# Nanobody edits against an auto-transporter adhesin head GIN domain

The target is an auto-transporter adhesin head GIN domain-containing protein from Chitinophagaceae.

Target sequence: MKKQILLFIACFTGAMAFAQNAAKELFSNNSSRIAVNERAVNNLFSTTKGQTANLFLEGIGQLEILVNMNEWNEEKVRTIGGKLKGMEDAIITITQMDQPGSLIYEGSIISARKNSAFKITTSNGQVFFEKTEKDKIIVTD

Starting nanobody, numbered sequentially along the chain: QVQLQESGGGLVQPGGSLRLSCAASGSIANALLVGWYRQPPGKQREWVATILLFDILTYADSVKGRFAISRDNAKNTVYLQMNDLKPEDTAVYYCNAIFRRGLSWGQGTQVTVSS

Structure prediction before any mutation:
């Protein structure tokens, strides 16, 4: 009986995390910085326009991206972008830059209504979603 | 850096209409957002309307149903159609654009709604 209860609690906790609106959870979360698995970010780029890409965010849940764009900007520079499921006024864009010895990601998550935004950066081979304010989000060198 | 210039402001009676233009010196097709803000006399700047990448449109509650934002990428221009204007709409109107590599503000255009 105790083992069955513990098993259900663990499974139920995991399922409850996925059942939440991850986009709304992301914007309401108090963390200033979220580490994101680089391989998971890279895998987004295999998703065709019109399909849904998934990105797991620790402590938030499964972010679902309705892909509107997956295009080469130029040689070795590619951008994926789309709408966040569950929050129709929010978009994400991520640019992958294939540089010698590394893949560099930069981008943003912006909502029209929310003042919060996220800057997407790469540091030492790790991708981060860094919470900021919409009026202060600058995607520059 | 893309530069923005607003135009189309002026004096209008309550119930009237104006169309504001935000002309960009370069392409706005890939702007992450283009927004309209306003600063009423003696008050802080407030958000009015936004067009996001992928043509997602959203409005402040105070202007819903009266204002319409649109974009003409061939002319690098964003418009704010303002209908059923009220004295409370009196403000300097600013456009703003956020790109992957930079942010720009226009210099503003005055809208005055008065009898």
């Amino acid at each position: 009986m105790k083992k069955q209860i513990l098993l259900f609690i663990a499974c139920f906790t995991g399922a409850m995390a996925f059942a939440q609106n991850a986009a709304k959870e992301l914007f309401s979360n108090n963390s200033s910085r979220i580490a994101v698995n680089e391989r998971a970010v890279n895998n987004l780029f295999s998703t065709t326009k019109g399909q849904t890409a998934n990105l797991f965010l620790e402590g938030i849940g499964q972010l679902e991206i309705l892909v509107n764009m997956n295009e080469w900007n130029e040689e070795k520079v590619r951008t994926i972008g789309g709408k966040l499921k569950g929050m129709e006024d929010a978009i994400i864009t991520i640019t992958q830059m294939d540089q010698p010895g590394s893949l560099i990601y930069e981008g943003s998550i912006i909502s029209a209504r929310k003042n919060s935004a996220f800057k997407i950066t790469t540091s030492n081979g790790q991708v981060f979603f860094e919470k900021t304010e919409k009026d202060k989000i600058i995607v520059t060198d | 850096q893309v530069q923005l210039q607003e135009s189309g402001g002026g004096l209008v009676q309550p119930g009237g209409s104006l169309r504001l233009s935000c002309a960009a010196s370069g392409s706005i097709a890939n702007a992450l957002l283009v927004g309209w803000y306003r600063q009423p006399p003696g008050k802080q700047r407030e958000w009015v309307a936004t067009i996001l990448l992928f043509d997602i449109l959203t409005y402040a509650d105070s202007v819903k149903g009266r204002f319409a934002i649109s974009r003409d990428n061939a002319k690098n221009t964003v418009y704010l159609q303002m209908n059923d204007l009220k004295p409370e709409d009196t403000a300097v109107y600013y456009c703003n654009a956020i790109f992957r590599r930079g942010l720009s503000w226009g210099q503003g255009t005055q809208v005055t709604v008065s009898s």

All structures and binding outcomes here are computed, not measured.

## Thr58Ser + Arg100Pro

What happens with a smaller residue in CDR2 and a proline in CDR3?

Prediction: Thr58Ser + Arg100Pro is predicted to improve binding greatly. Binder Thr58 rests on target Ala112 and hydrogen-bonds to Arg113, whereas serine only grazes that loop. Binder Arg100 hydrogen-bonds to target Thr79, whereas proline has no lasting partner. These contacts do not explain the gain. Proline may stiffen CDR3 in a useful shape, but neither edit is tested alone. This variant becomes the parent, the design to which further edits are made and compared.

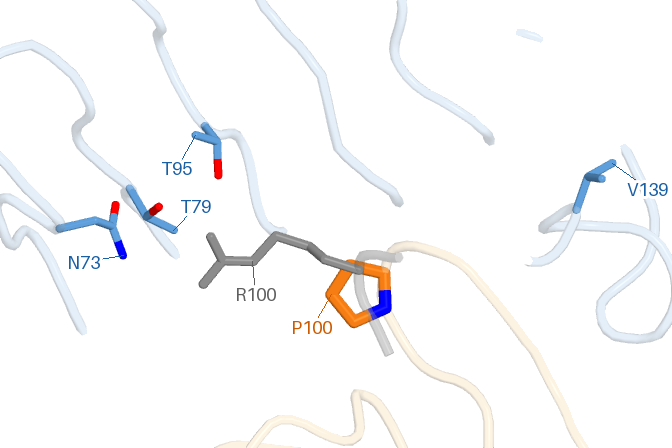
Arg100Pro near target Thr79, Thr95 and Val139, with the old side chain gray, the new one orange and target residues blue. The close-ups each come from a single predicted structure, whose polar contacts are dashed; a bond that most other predictions lack is treated as absent in the text.

## Leu33Asp + Ile56Asp

How do two negative charges fare in place of hydrophobic side chains?

Prediction: Leu33Asp + Ile56Asp is expected to impair binding. In CDR1, binder position 33 trades packing on target Ile110 for a salt bridge with Lys134. In CDR2, position 56 keeps its packing on target Lys83 and adds a salt bridge to it. The new charge pairs may not repay the cost of stripping water from the aspartates. The parent stays.

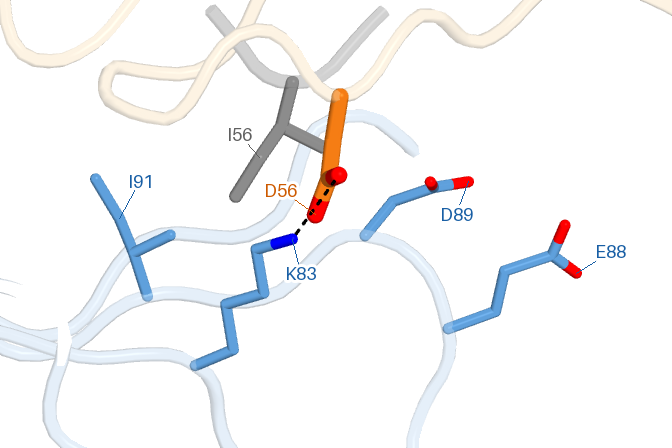
Ile56Asp beside target Lys83, Glu88, Asp89 and Ile91.

## Leu33Gln + Leu53Trp

What about an amide in CDR1 and a large ring in CDR2?

Prediction: Leu33Gln + Leu53Trp is predicted to impair binding severely. Binder Gln33 leaves target Ile110 to pack against and hydrogen-bond with Lys134, which binder Ile98 stops packing on. Binder Leu53 only brushes target Ile91 and Thr93, while tryptophan lies against Met69 and Thr93. Lost hydrophobic contact or added bulk could be responsible. Neither edit is kept.

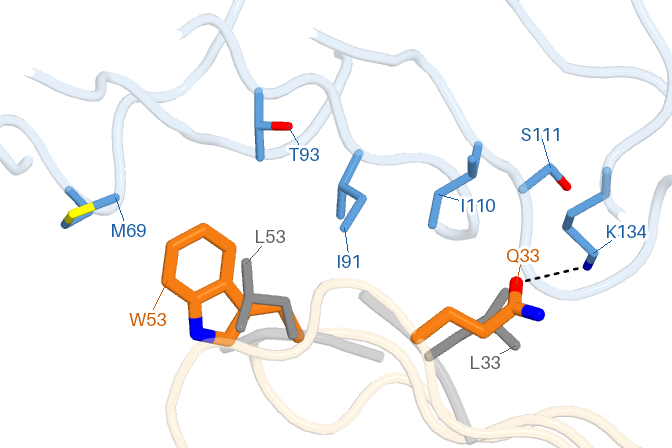
Leu33Gln + Leu53Trp with target Met69, Thr93, Ile110 and Lys134.

## Arg101Lys

Does it matter which positive side chain sits here in CDR3?

Prediction: Arg101Lys leaves predicted binding about the same. Binder Arg101 lightly touches target Glu106 and the tail from Val139 to Asp141. Lysine is similarly loose against target Glu106 and Ile138. Keeping the charge may be enough at such a light contact. The parent retains arginine.

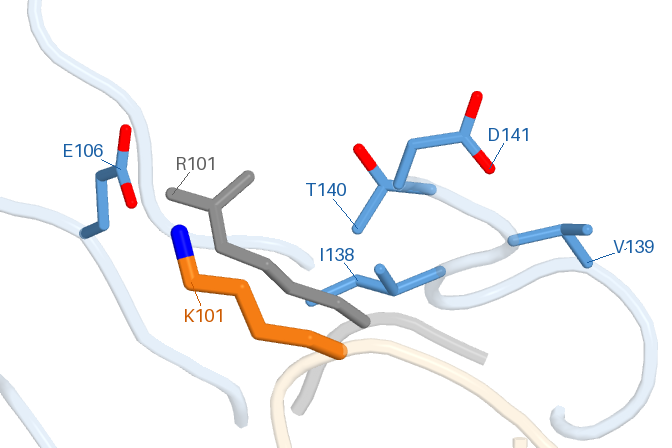
Arg101Lys near target Glu106 and residues Ile138 to Asp141.

## Ile56Gln

What does an uncharged polar residue do at position 56?

Prediction: For Ile56Gln, computed binding is sharply impaired. Binder Ile56 sits against target Lys83, which glutamine hardly reaches. Lysine has a long hydrocarbon stem beneath its charge, and a compact nonpolar neighbour probably suits that surface better than a flexible amide. Isoleucine stays.

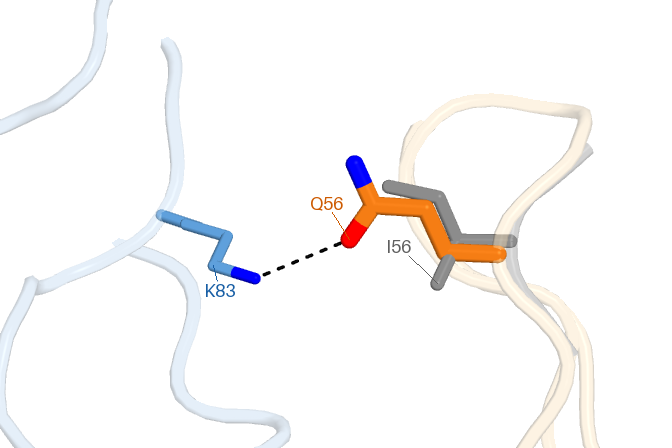
Ile56Gln beside target Lys83, with the old binder laid onto the new pose.

## Phe99Leu

Can leucine stand in for an aromatic ring in CDR3?

Prediction: Phe99Leu is predicted to impair binding. Binder Phe99 has no persistent contact with the target, and leucine just skims target Val139, so the contacts offer no explanation. The ring may help support the nanobody's own loop. The edit is dropped.

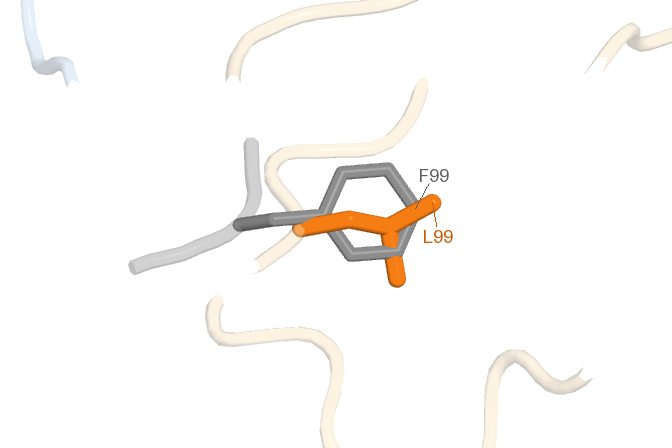
Phe99Leu, with no target residue close enough to be drawn.

## Ile98Leu

Are two isomers interchangeable at this CDR3 position?

Prediction: Ile98Leu impairs modelled binding. Binder Ile98 packs against target Ile110 and Lys134, while leucine keeps only a faint touch on Lys134. Binder Phe54 and Ser58 gain packing elsewhere, apparently without compensating. Isoleucine branches closer to the backbone, which seems to fit this site better, and it remains in the parent.

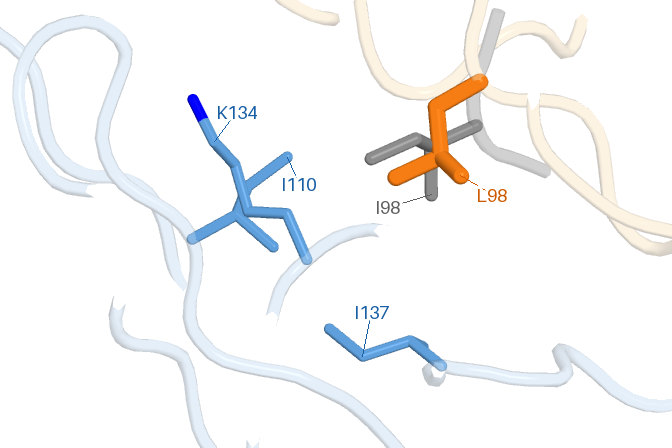
Ile98Leu among target Ile110, Lys134 and Ile137.

## Pro100Met + Arg101Lys + Leu103Trp

How does CDR3 respond to three edits at once?

Prediction: Pro100Met + Arg101Lys + Leu103Trp is expected to impair binding greatly. Binder Met100 makes scattered light contacts, and Lys101 settles on target Val139. Trp103 replaces leucine's packing on target Asp135 with a hydrogen bond to its backbone, and also leans on Ile138. Binder Leu33 shifts from target Ile110 to Lys134. Since Arg101Lys alone is neutral, losing proline or adding tryptophan is the likelier cause. None is carried forward.

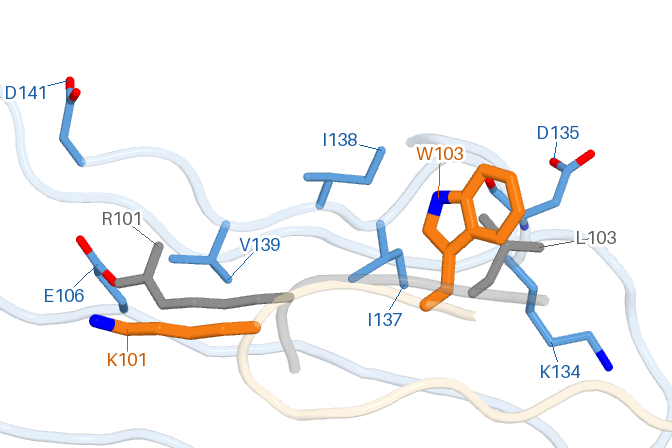
Arg101Lys + Leu103Trp near target Glu106, Asp135, Ile138 and Val139.

## Leu53Ile + Phe54Pro + Ile98Leu

What follows when two neighbouring CDR2 residues change along with position 98?

Prediction: Leu53Ile + Phe54Pro + Ile98Leu is predicted to impair binding drastically. The variant has no reliable bound pose, so its contacts cannot be read. In the parent, binder Phe54 spreads across target Asn68, Met69, Gly81, Gly82 and Ile91. Glycines leave room for a flat ring, which proline could hardly replace. That loss is a plausible cause, but Leu53Ile is not tested separately and Ile98Leu is already unfavorable alone. The parent is unchanged.

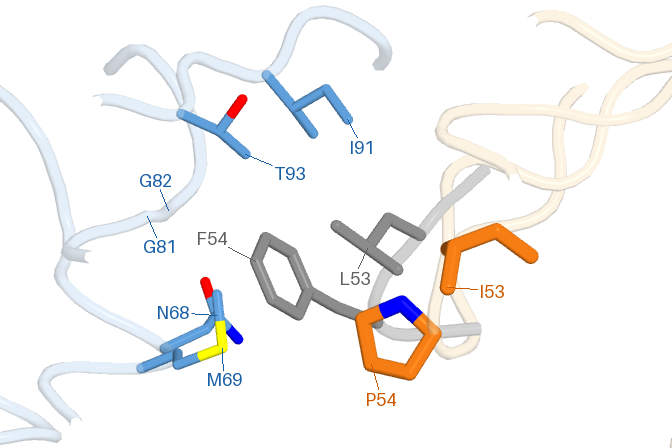
Leu53Ile + Phe54Pro, laid onto the parent's pose, near target Asn68, Met69, Gly81, Gly82 and Ile91.

## Gly102Ser

What does a small side chain do in place of this CDR3 glycine?

Prediction: Gly102Ser makes little difference to predicted binding. Both binder residues just brush target Ile138 and Val139, suggesting room for either. Binder Leu33 loses its packing on target Ile110 at no evident cost. The edit is not adopted here.

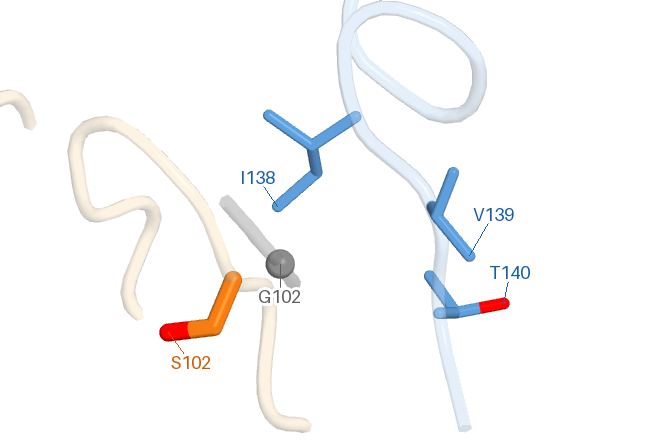
Gly102Ser beside target Ile138, Val139 and Thr140.

## Ser58Ala + Tyr59Thr + Gly102Ser

What if that serine comes with two smaller residues in CDR2?

Prediction: Ser58Ala + Tyr59Thr + Gly102Ser is predicted to improve binding. Binder Ala58 nestles against target Ala112 and Arg113, which serine only grazes. Position 59 keeps its backbone hydrogen bond to target Arg113, and Ser102 remains peripheral. Nearby, binder Leu52 moves from target Asp89 to Ile110. A snug methyl group at 58 could explain the gain, although that edit is not isolated. All three enter the new parent.

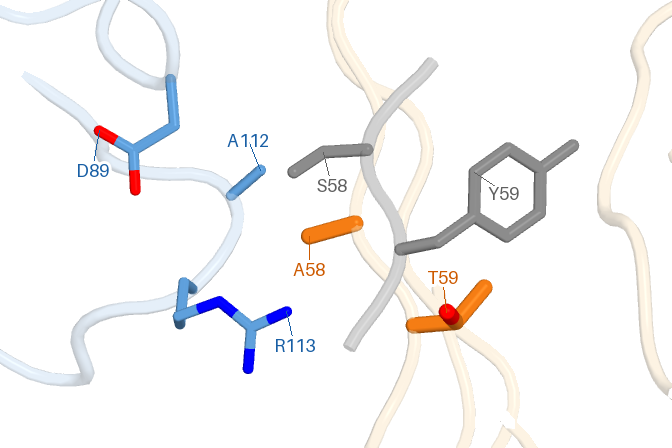
Ser58Ala + Tyr59Thr near target Asp89, Ala112 and Arg113.

## Ile56Pro

How does proline fare at position 56?

Prediction: Computed binding improves with Ile56Pro. In this parent, binder Ile56 packs against target Lys83, Asp89 and Ile91, and proline keeps all three partners. Its ring may steady CDR2 while preserving the nonpolar surface that aspartate and glutamine lack. Elsewhere, binder Arg101 gains packing on target Val139, while Leu32, Leu53 and Ile98 lose some packing. This variant becomes the parent.

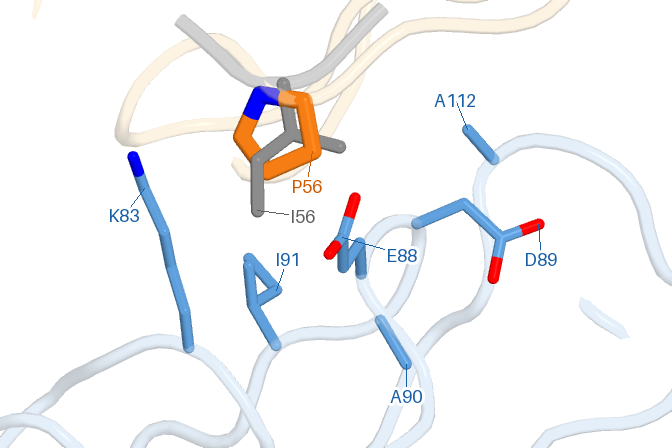
Ile56Pro among target Lys83, Asp89 and Ile91.

## Ala58Leu

What does a larger hydrophobic side chain do at position 58?

Prediction: Ala58Leu is expected to impair binding severely. Binder Leu58 keeps target Ala112 but exchanges Arg113 for Asp89. Binder Leu52 loses its packing on target Ile110 and Ser111, and Pro56 comes off Lys83. Leucine probably acts as a wedge where CDR2 needs to lie close. Alanine stays.

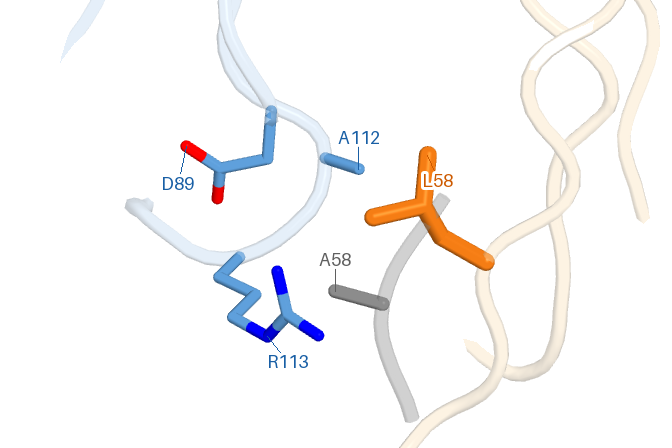
Ala58Leu beside target Asp89, Ala112 and Arg113.

## Leu32Gln + Pro100Leu + Ser102Gly

How does a polar edit in CDR1 combine with two edits in CDR3?

Prediction: Leu32Gln + Pro100Leu + Ser102Gly greatly impairs modelled binding. The pose shifts, and binder position 32 swaps packing on target Ile110 for a hydrogen bond to Thr93. In this parent, Pro100 forms a backbone-to-backbone hydrogen bond with target Val139, which Leu100 lacks. Gly102 has no stable contact, and binder Ile98 and Arg101 lose packing on the target's tail. Glycine and serine were comparable at 102 earlier, so the other two edits are the likelier causes. All three are discarded.

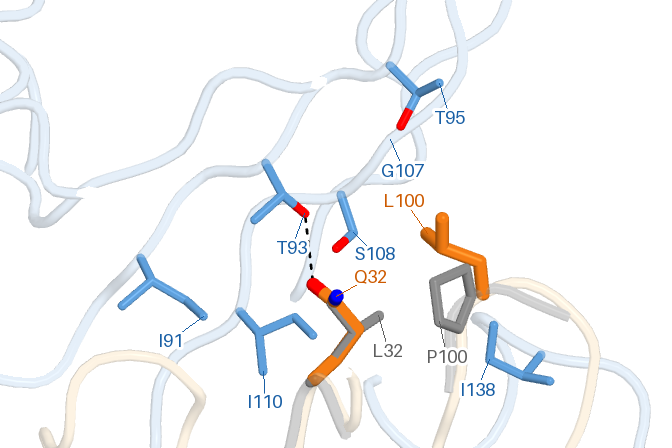
Leu32Gln + Pro100Leu near target Thr93, Thr95, Ile110 and Ile138.

## Ala58Ser + Thr59Tyr + Pro100Val

What happens when two earlier CDR2 residues return alongside valine at 100?

Prediction: Ala58Ser + Thr59Tyr + Pro100Val is predicted to impair binding markedly. Binder Ser58 still lies against target Ala112 and Arg113. However, the backbone hydrogen bonds from binder position 59 to target Arg113 and from position 100 to Val139 both disappear, and binder Leu32 leaves target Ile110. Losing proline may loosen CDR3, though the edits cannot be separated here. The parent stands.

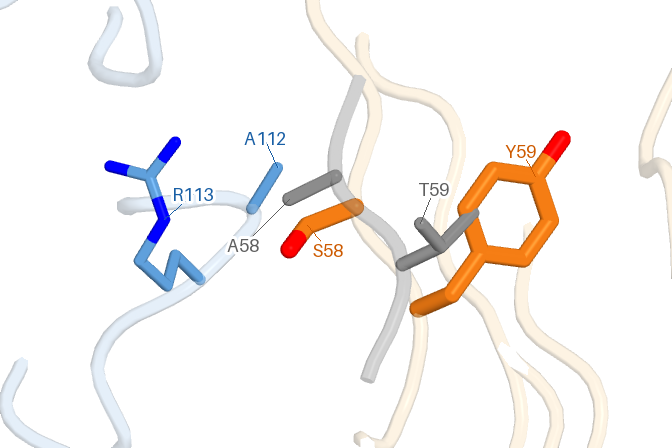
Ala58Ser + Thr59Tyr near target Ala112 and Arg113.

## Thr59Tyr

What does tyrosine at 59 do by itself?

Prediction: With Thr59Tyr, predicted binding is essentially unchanged. Either binder residue makes the backbone hydrogen bond to target Arg113, so the side chain seems to matter little. This points to positions 58 and 100 as the likelier sources of the previous variant's loss. Threonine is retained.

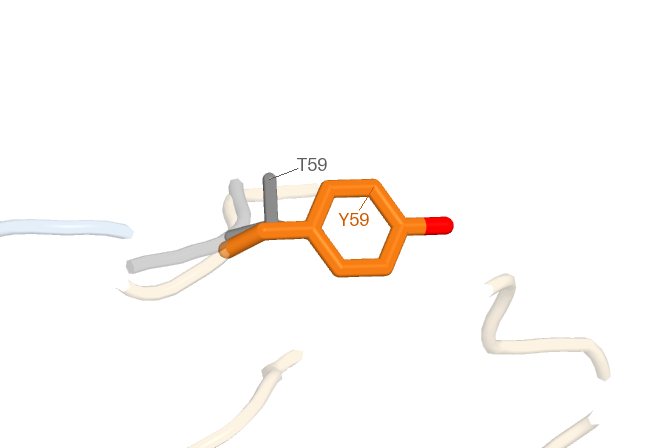
Thr59Tyr, with no target residue near enough to be shown.

## The final design

The best design carries Ile56Pro + Thr58Ala + Tyr59Thr + Arg100Pro + Gly102Ser relative to the start. It is predicted to bind far better than the starting nanobody, and its interface is modelled with confidence.

Final sequence: QVQLQESGGGLVQPGGSLRLSCAASGSIANALLVGWYRQPPGKQREWVATILLFDPLATADSVKGRFAISRDNAKNTVYLQMNDLKPEDTAVYYCNAIFPRSLSWGQGTQVTVSS

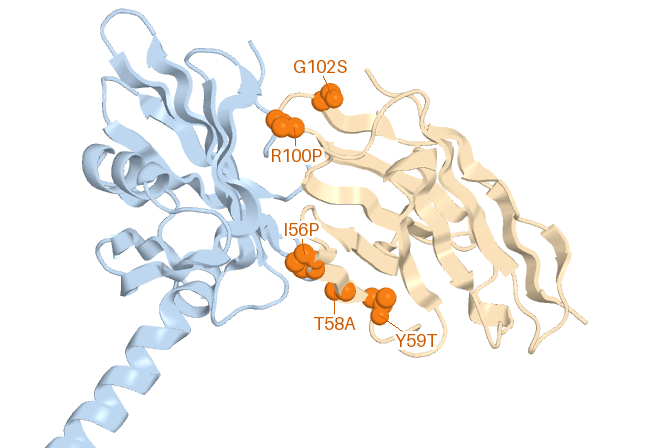
The final complex, with the target pale blue, the binder pale orange and the side chains that differ from the start as orange spheres.

## What this target wants from a binder

The predictions favor a close, largely nonpolar fit from CDR2. Binder Phe54 covers the target strands around Gly81, Gly82 and Ile91, while Leu52 lies on Ile91 and Ile110 to Ala112. Position 56 favors a compact nonpolar residue against target Lys83, with proline the best tried. Position 58 favors a small one, such as alanine, against target Ala112 and Arg113. That arginine also forms a hydrogen bond with the binder's backbone at 59 and a salt bridge with framework Asp61.

In CDR1, the predictions favor keeping Leu32 and Leu33 against target Ile110 and Lys134, though their polar replacements appear only alongside other edits. CDR3 holds the target's tail, with binder Ile98 on Asp135 and Ile137, Leu103 on Asp135 and Ile138, and the Pro100 backbone bonded to Val139. Every variant that removes this proline is predicted to be far worse, always in combination with other edits. Binder Arg101 pairs with target Glu106 and Asp141, and lysine there is comparable in an earlier parent. Positions 59 and 102 tolerate the alternatives tried.

The predictions argue against bulk at 58, leucine at 98 or 99, and trading hydrophobic packing for polar side chains, even when the trade brings a new hydrogen bond or salt bridge.